The target is a head-tail connector protein from the Brucella/Ochrobactrum group, and the sequence shown may be only one domain of it. Proteins of this kind help join the head of a tailed phage to its tail. The binder is a minibinder of 65 residues. Every structure and every effect on binding described here comes from a prediction model, not from a laboratory test.

Target sequence: MLAPVRLSISAIMPVTLADAKAHVGAVGFTDDDPQLEGFIKAAVGSLERTLTTALVDQSWRQDLGCWSTITILRPGPVIDVSSVKYVDESGEVRTLPASSYGLFADVSGYYLQIFNRDLPRLADRPDAISVIYSCGFDADTFPPELKTAILLHVGLLFSFRGDPQVPRIEDNSAYQALIWPYRKPKV
Starting binder sequence: SHYYRDELQRLMERMLDRFRGNPEGRRELEEMFEQFLQAAFNEAEYAALLDFLEDNQDYFYDRFQ

This is the structural model for those sequences.
Amino acid sequence: MLAPVRLSISAIMPVTLADAKAHVGAVGFTDDDPQLEGFIKAAVGSLERTLTTALVDQSWRQDLGCWSTITILRPGPVIDVSSVKYVDESGEVRTLPASSYGLFADVSGYYLQIFNRDLPRLADRPDAISVIYSCGFDADTFPPELKTAILLHVGLLFSFRGDPQVPRIEDNSAYQALIWPYRKPKV
Amino acid sequence: SHYYRDELQRLMERMLDRFRGNPEGRRELEEMFEQFLQAAFNEAEYAALLDFLEDNQDYFYDRFQ
């Protein structure tokens, strides 16, 4: 199984520029807007890595060399599976019917399950199967405490802008408390 | 109208009172709560923090004992 590849990511952030400006006291002032937008992107990206979680709407591809009944999909939360494509023995790209598979979640995460037991033969290559899926939170379901954590990080970056020695947000106990329920257990 | 801010502050005070035998833990928790209040700006954000604290009280008690 090859490493999953991110295909796209939305430019829409879970924290708005207006929220960041209210937090840092820059309402009615526009000189720092491009820098604040950069800080939002940096704080969100950092939190995605810390939680191994898609916080922004994004599309991914998982390649496989052979059929598997169960395929783990990362990062979560997985919204849907857009397609399952494969390269047949003749080298033609085909699409597996959507009725042949489903998206499920258990306590360990999200997975694709293929229901059909009589699956097409594949070309002999490590990327013979491609699963395309979308990840992220809906705007209405984005955890509010994670917005607060992102704003704390933006405030730190803003306070230390131009300073080569920026404190690590990971050392902030309020930040750690806000993100704690979303940290994944070590496997 | 500041209903959720008041409810949040009352919960924070109740949580801090549980640490009256641990002045250093109380001080650390109080500083953390001040950061939460600085990050929140409106009633919807105060309501979200209130829900968060209500749902996760054991984390705070275990951390700051």

The site lies mainly on two helical stretches of the target. One runs through Pro144, Glu145 and Leu152; the other runs from Asn172 through Ser173, Ala174, Ala177 and Leu178 to Trp180 and Pro181. Most of this surface is greasy, with polar or charged groups at its edges. The starting binder covers it with helix 2 (Met32, Gln35, Phe36), a loop (Ala39, Phe41) and helix 3 (Ala48, Phe52, Tyr59, Phe60).

Problem: Ala48 sits on the binder's helix 3. Is it correct to say that the Ala48Tyr variant outperforms the best design so far in binding the target?

Solution: Incorrect; it is predicted to underperform by a wide margin, so the starting design stays in place. Ala48 rests against the target's Pro144. With Tyr48 the model finds no placement it trusts, so no new contacts can be read. A likely reason is size: a large ring has to fit where a methyl group sat.

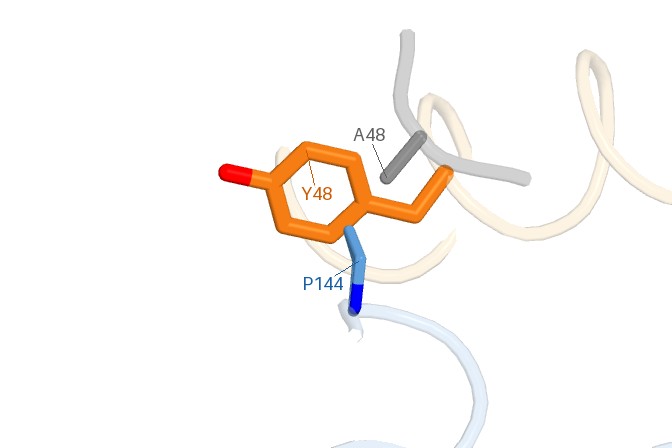
Close-up of Ala48Tyr, with the old side chain in gray, the new one in orange and the target's Pro144 in blue. These views use one predicted model apiece and draw its polar contacts as dashes; the description keeps to bonds found in a majority of the models.

Problem: One variant carries two edits, Met32Gln on helix 2 and Ala39Tyr in the loop that follows. Explain how the pair changes binding to the target.

Solution: It erodes predicted binding severely, and the starting design remains the best design so far. Met32 touches the target's Ser173, Ala174 and Ala177, while Ala39 touches Leu152. The variant has no reliable modelled pose. Swapping greasy Met32 for a polar amide may hurt, as may the bulk of Tyr39, but the two effects can't be separated.

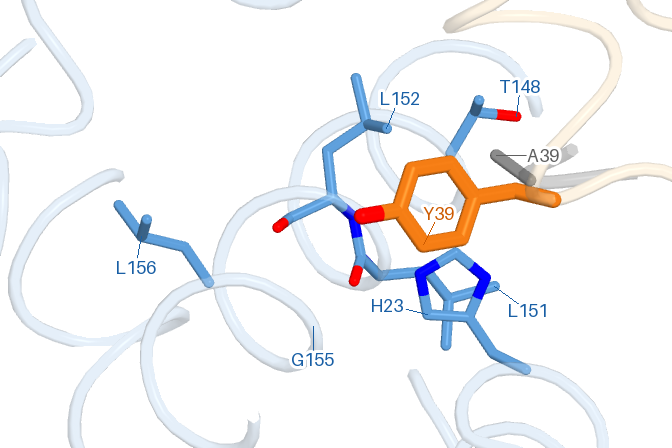
Close-up of Ala39Tyr, laid onto the earlier design's pose, with the target's His23, Thr148, Leu151, Leu152, Gly155 and Leu156.

Problem: Phe52 lies on helix 3. Phe52Tyr: keep or toss, binding-wise?

Solution: Toss; predicted binding worsens greatly, and the best design so far is unchanged. Phe52 nestles among the target's Glu145, Leu178 and Pro181. Tyrosine keeps the ring and adds one hydroxyl, yet the model loses confidence in the complex. The added polar group probably sits poorly in greasy surroundings.

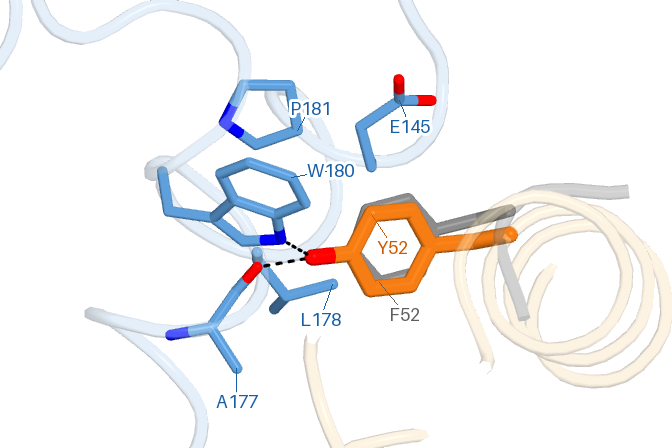
Close-up of Phe52Tyr with the target's Glu145, Ala177, Leu178, Trp180 and Pro181.

Problem: Phe60 is further along helix 3. Is it correct to say that the Phe60Tyr variant outperforms the best design so far?

Solution: Incorrect; it is expected to bind far worse and is not carried forward. Phe60 lies against the target's Ala177, and the tyrosine version yields no dependable pose. As the ring itself is kept, the extra hydroxyl is the likely burden.

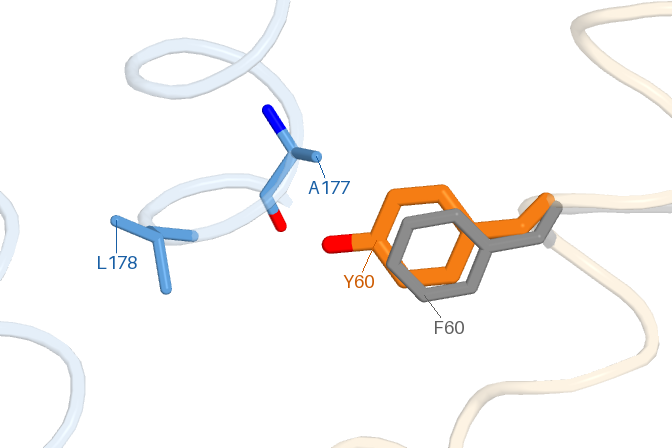
Close-up of Phe60Tyr, laid onto the earlier design's pose, with the target's Ala177 and Leu178.

Problem: The same position can take a larger aromatic. Explain how Phe60Trp changes binding to the target.

Solution: It erodes predicted binding, clearly but less drastically than tyrosine does, and the starting design still leads. Phe60's contact with the target's Ala177 can't be confirmed for Trp60, because the modelled placement is uncertain. Here bulk is the probable trouble, since tryptophan is aromatic but larger.

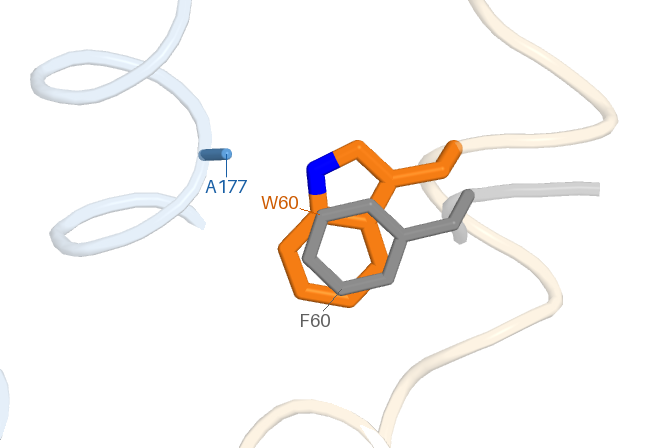
Close-up of Phe60Trp with the target's Ala177.

Problem: Another double variant changes helix 2 at Met32His and Phe36Tyr. Keep or toss, binding-wise?

Solution: Toss; predicted binding falls sharply, and the starting design holds. Met32 covers the target's Ser173, Ala174 and Ala177, and Phe36 covers Ala174 and Leu178. Afterwards no pose is trustworthy. Both edits add polarity to a greasy patch, which plausibly costs binding, but the blame can't be divided between them.

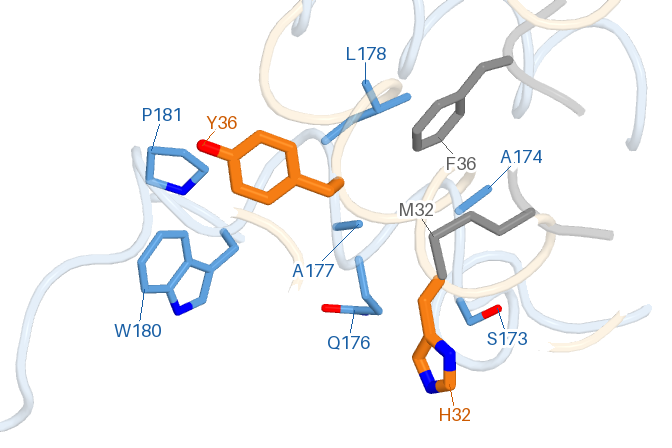
Close-up of Phe36Tyr and Met32His, laid onto the earlier design's pose, with the target's Ser173, Ala174, Gln176, Ala177, Leu178, Trp180 and Pro181.

Problem: Ala39 lies in the loop between helices 2 and 3. Is it correct to say that the Ala39Val variant outperforms the best design so far?

Solution: Correct; it is predicted to bind better and becomes the best design so far. Ala39 reaches only the target's Leu152, whereas Val39 meets His23, Thr148, Leu151 and Leu152. A modestly larger greasy side chain seems to fill space that alanine leaves open.

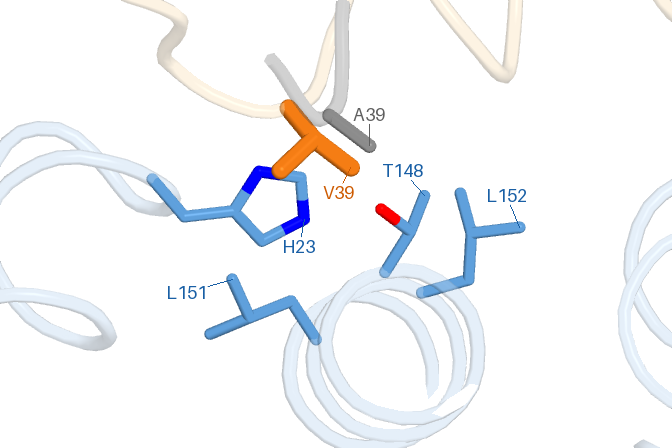
Close-up of Ala39Val with the target's His23, Thr148, Leu151 and Leu152.

Problem: Building on Val39, a variant combines Ala40Pro in the loop with Gln57Arg on helix 3. Explain how the pair changes binding to the target.

Solution: It erodes predicted binding, so the Val39 design stays on top. Ala40 has no lasting contact beforehand; Pro40 gains the target's Ala22 and His23. Residue 57 touches nothing steadily before or after. Meanwhile Val39 loses His23 and Leu152, which may outweigh the gain, though neither edit can be singled out.

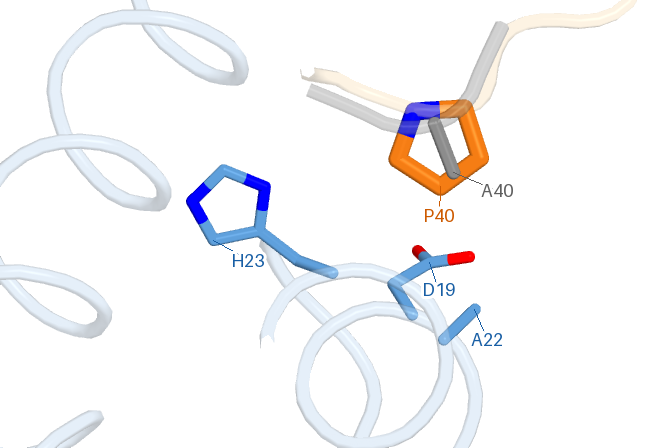
Close-up of Ala40Pro with the target's Asp19, Ala22 and His23.

Problem: Ala40Pro returns with a different partner, Gln38Ser at the end of helix 2. Keep or toss, binding-wise?

Solution: Either; predicted binding is about the same, and the Val39 design is retained. Gln38 only grazes the target's His23, and Ser38 is just as marginal, near His23 and Leu152. Pro40 again meets Ala22 and His23 while Val39 gives up His23, so the contacts roughly trade off.

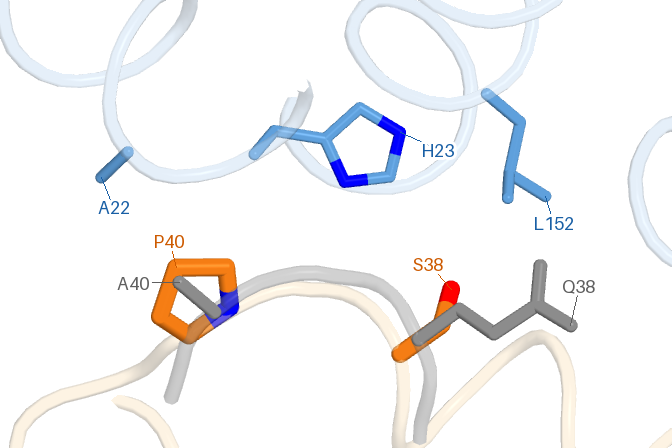
Close-up of Ala40Pro and Gln38Ser with the target's Ala22, His23 and Leu152.

Problem: Met32 is now tried with a shorter greasy replacement. Is it correct to say that the Met32Val variant outperforms the best design so far?

Solution: Incorrect; it is predicted to be far weaker, and the Val39 design continues. Met32 touches the target's Ser173, Ala174 and Ala177, and with Val32 the model can't place the binder convincingly. Valine is still greasy, so lost reach is a more likely cause than polarity in this design.

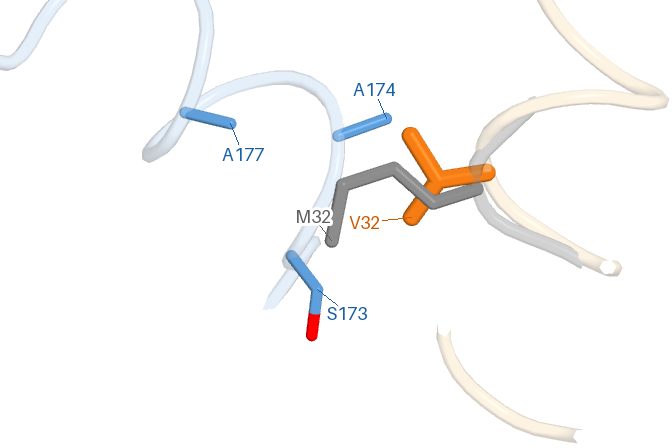
Close-up of Met32Val, laid onto the earlier design's pose, with the target's Ser173, Ala174 and Ala177.

Problem: A double variant places isoleucine on two helices, Phe36Ile on helix 2 and Asn56Ile on helix 3. Explain how the pair changes binding to the target.

Solution: It boosts predicted binding by a large margin and is the new best design so far. Phe36 touches the target's Ala174 and Leu178, and Ile36 keeps only Leu178. Asn56 merely brushes Trp180 and Pro181, while Ile56 contacts both firmly. The whole pose also shifts: Glu28 reaches Ser173, Met32 reaches Leu178, and Gln35 trades Asn172 and Ala174 for Leu152. Greasy contact at 56 may help, but the gain belongs to the pair.

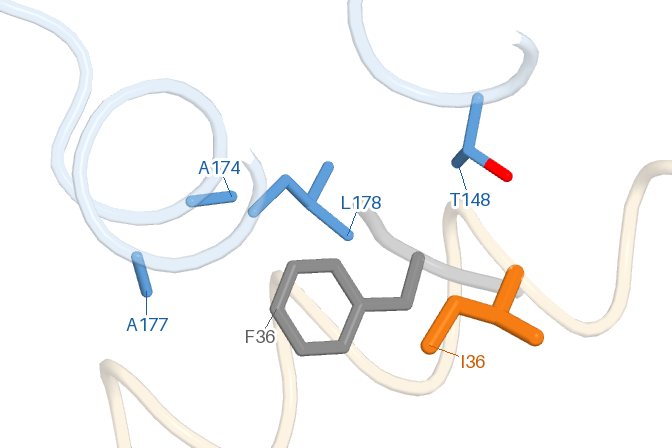
Close-up of Phe36Ile with the target's Thr148, Ala174, Ala177 and Leu178.

Problem: In this shifted pose, Met32Val is tried again. Keep or toss, binding-wise?

Solution: Either; predicted binding is about unchanged, and the design with both isoleucines is kept. Met32 contacts the target's Ala174, Ala177 and Leu178; Val32 contacts Ser173 and Ala174. Gln35 regains Asn172 and Ala174, but Glu28 loses Ser173 and Ile56 loses Pro181. Gains and losses appear to balance, so the effect of this edit depends on its surroundings.

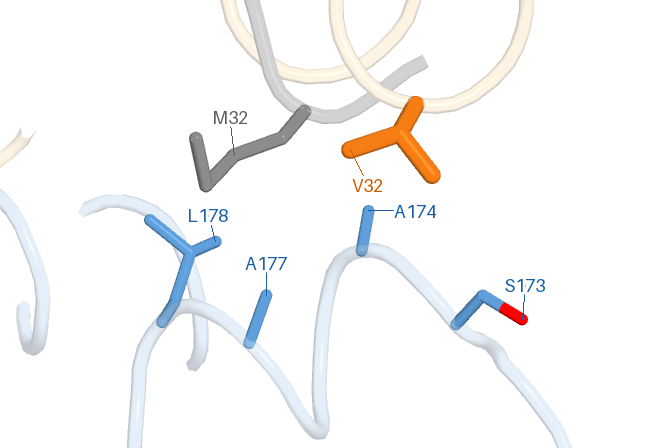
Close-up of Met32Val with the target's Ser173, Ala174, Ala177 and Leu178.

Problem: Ala40Pro is now made alone. Is it correct to say that this variant outperforms the best design so far?

Solution: Correct; it is predicted to bind better and is carried forward. Yet residue 40 has no steady contact with the target before or after, so the contacts don't explain the gain. Proline can stiffen a loop, which is one possibility, but the earlier pairings containing this edit brought no improvement.

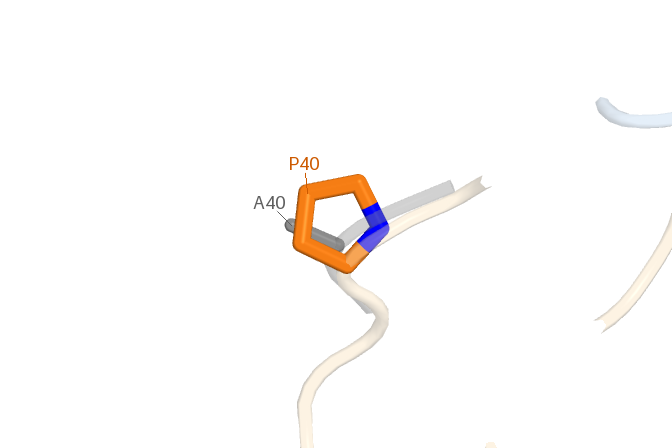
Close-up of Ala40Pro, with no target residue close enough to be drawn.

Problem: Leu49 sits on helix 3. Explain how Leu49Met changes binding to the target.

Solution: It erodes predicted binding, and the Pro40 design stays ahead. Both Leu49 and Met49 touch the target's Pro144 and Glu145. The losses are elsewhere: Glu31's hydrogen bond to Ser173, Met32's contact with Ala177 and Glu45's with Pro144. Methionine's different shape may unsettle the wider fit.

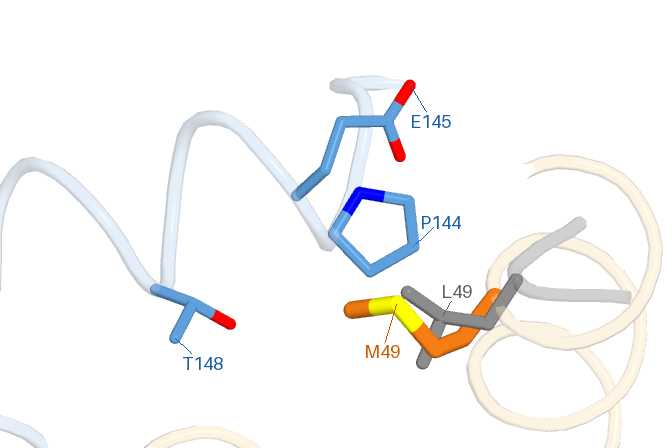
Close-up of Leu49Met with the target's Pro144, Glu145 and Thr148.

Problem: Phe52 is revisited with a small, greasy side chain. Phe52Val: keep or toss, binding-wise?

Solution: Toss; predicted binding drops heavily, and the best design so far stands. Phe52 spans the target's Glu145, Leu178 and Pro181, but the valine variant gives no pose worth trusting. Valine is greasy yet much smaller and has no ring, so it probably can't cover the same area.

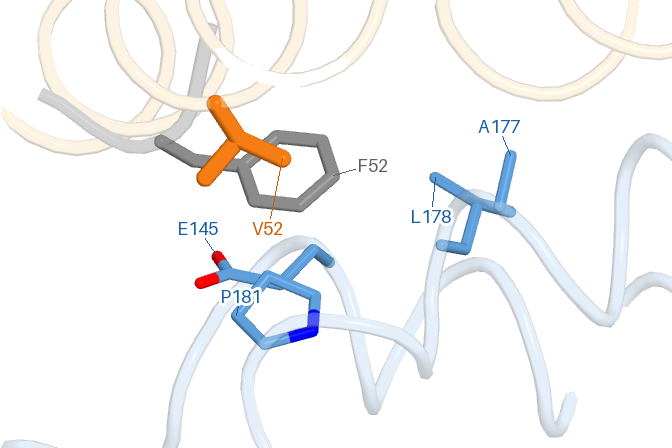
Close-up of Phe52Val with the target's Glu145, Ala177, Leu178 and Pro181.

Problem: Gln35 is on helix 2. Is it correct to say that the Gln35His variant outperforms the best design so far?

Solution: Incorrect; it is predicted to underperform, and the Pro40 design remains. Residue 35 touches the target's Leu152 either way. Gln38 gains a hydrogen bond to His23 and Glu31 gains contact with Ala174, but Glu31 loses its hydrogen bond to Ser173. That loss may matter more than the gains.

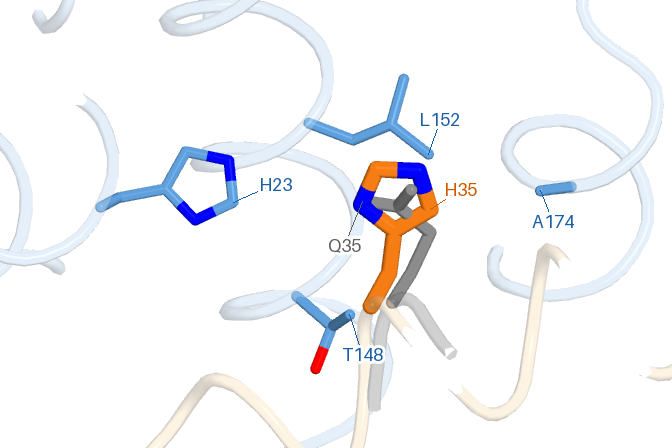
Close-up of Gln35His with the target's His23, Thr148, Leu152 and Ala174.

Problem: Leu49 is tested with a long, charged side chain. Explain how Leu49Arg changes binding to the target.

Solution: It erodes predicted binding drastically and is set aside. Leu49 lies on the target's Pro144 and Glu145, and Arg49 leaves the model without a credible pose. Glu145 carries the opposite charge, but that evidently doesn't rescue the variant; burying a charge beside greasy neighbors is the probable cost.

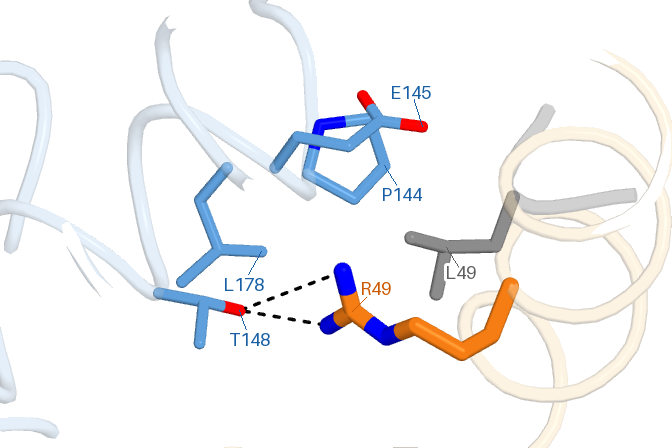
Close-up of Leu49Arg with the target's Pro144, Glu145, Thr148 and Leu178.

Problem: Ile56 on helix 3 is exchanged for a longer, more flexible greasy residue. Ile56Met: keep or toss, binding-wise?

Solution: Toss; predicted binding worsens greatly, and the Pro40 design is still the best. Met56 touches the target's Trp180 and Pro181, just as Ile56 does. Phe64 picks up Ser173 and Ala177, but Glu28 and Glu31 lose Ser173, and Met32 loses Ala177. The altered shape at 56 may disturb helix 2's grip, though the contacts hardly account for so large a drop.

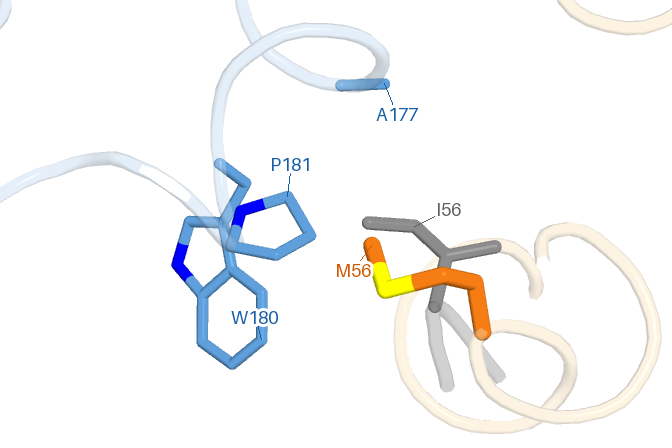
Close-up of Ile56Met with the target's Ala177, Trp180 and Pro181.

The overall best is therefore the design carrying Phe36Ile, Ala39Val, Ala40Pro and Asn56Ile, predicted to bind far better than the start, with a confidently modelled interface.

Final binder sequence: SHYYRDELQRLMERMLDRFRGNPEGRRELEEMFEQILQVPFNEAEYAALLDFLEDIQDYFYDRFQ

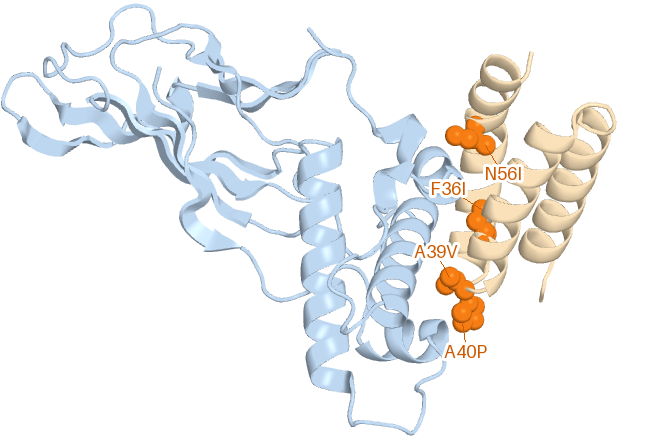
The whole final complex, with the target in pale blue, the binder in pale orange and the side chains that differ from the start as orange spheres.

Problem: What does this target want from a binder?

Solution: The predictions favor a greasy, closely fitted surface. On helix 3, Phe52 covers the target's Glu145, Leu178 and Pro181, and neither tyrosine nor valine replaces it. Phe60, against Ala177, also loses out to tyrosine and tryptophan. Leu49 serves Pro144 and Glu145 better than methionine and much better than arginine. Ala48 meets Pro144 and should stay small, judging by the one large residue tried. Ile56 suits Trp180 and Pro181 better than methionine, though its advantage over asparagine is seen only together with Phe36Ile.

On helix 2, position 32 favors a greasy side chain: methionine is safe, and valine matches it only in the later pose. Polar choices there fail, but always alongside a second edit. Gln35 is preferred to histidine. In the loop, Val39 outdoes alanine near Leu151, while tyrosine is tested only in company. Pro40 helps in the final setting for reasons the contacts don't show.

At the rim, polar groups have a place: in the final model Glu31 hydrogen-bonds to the target's Ser173, and Glu45 forms a salt bridge with Lys147. What the predictions advise against is added polarity or charge in the greasy center, oversized side chains in tight spots, and the assumption that an edit keeps its effect once the pose has shifted.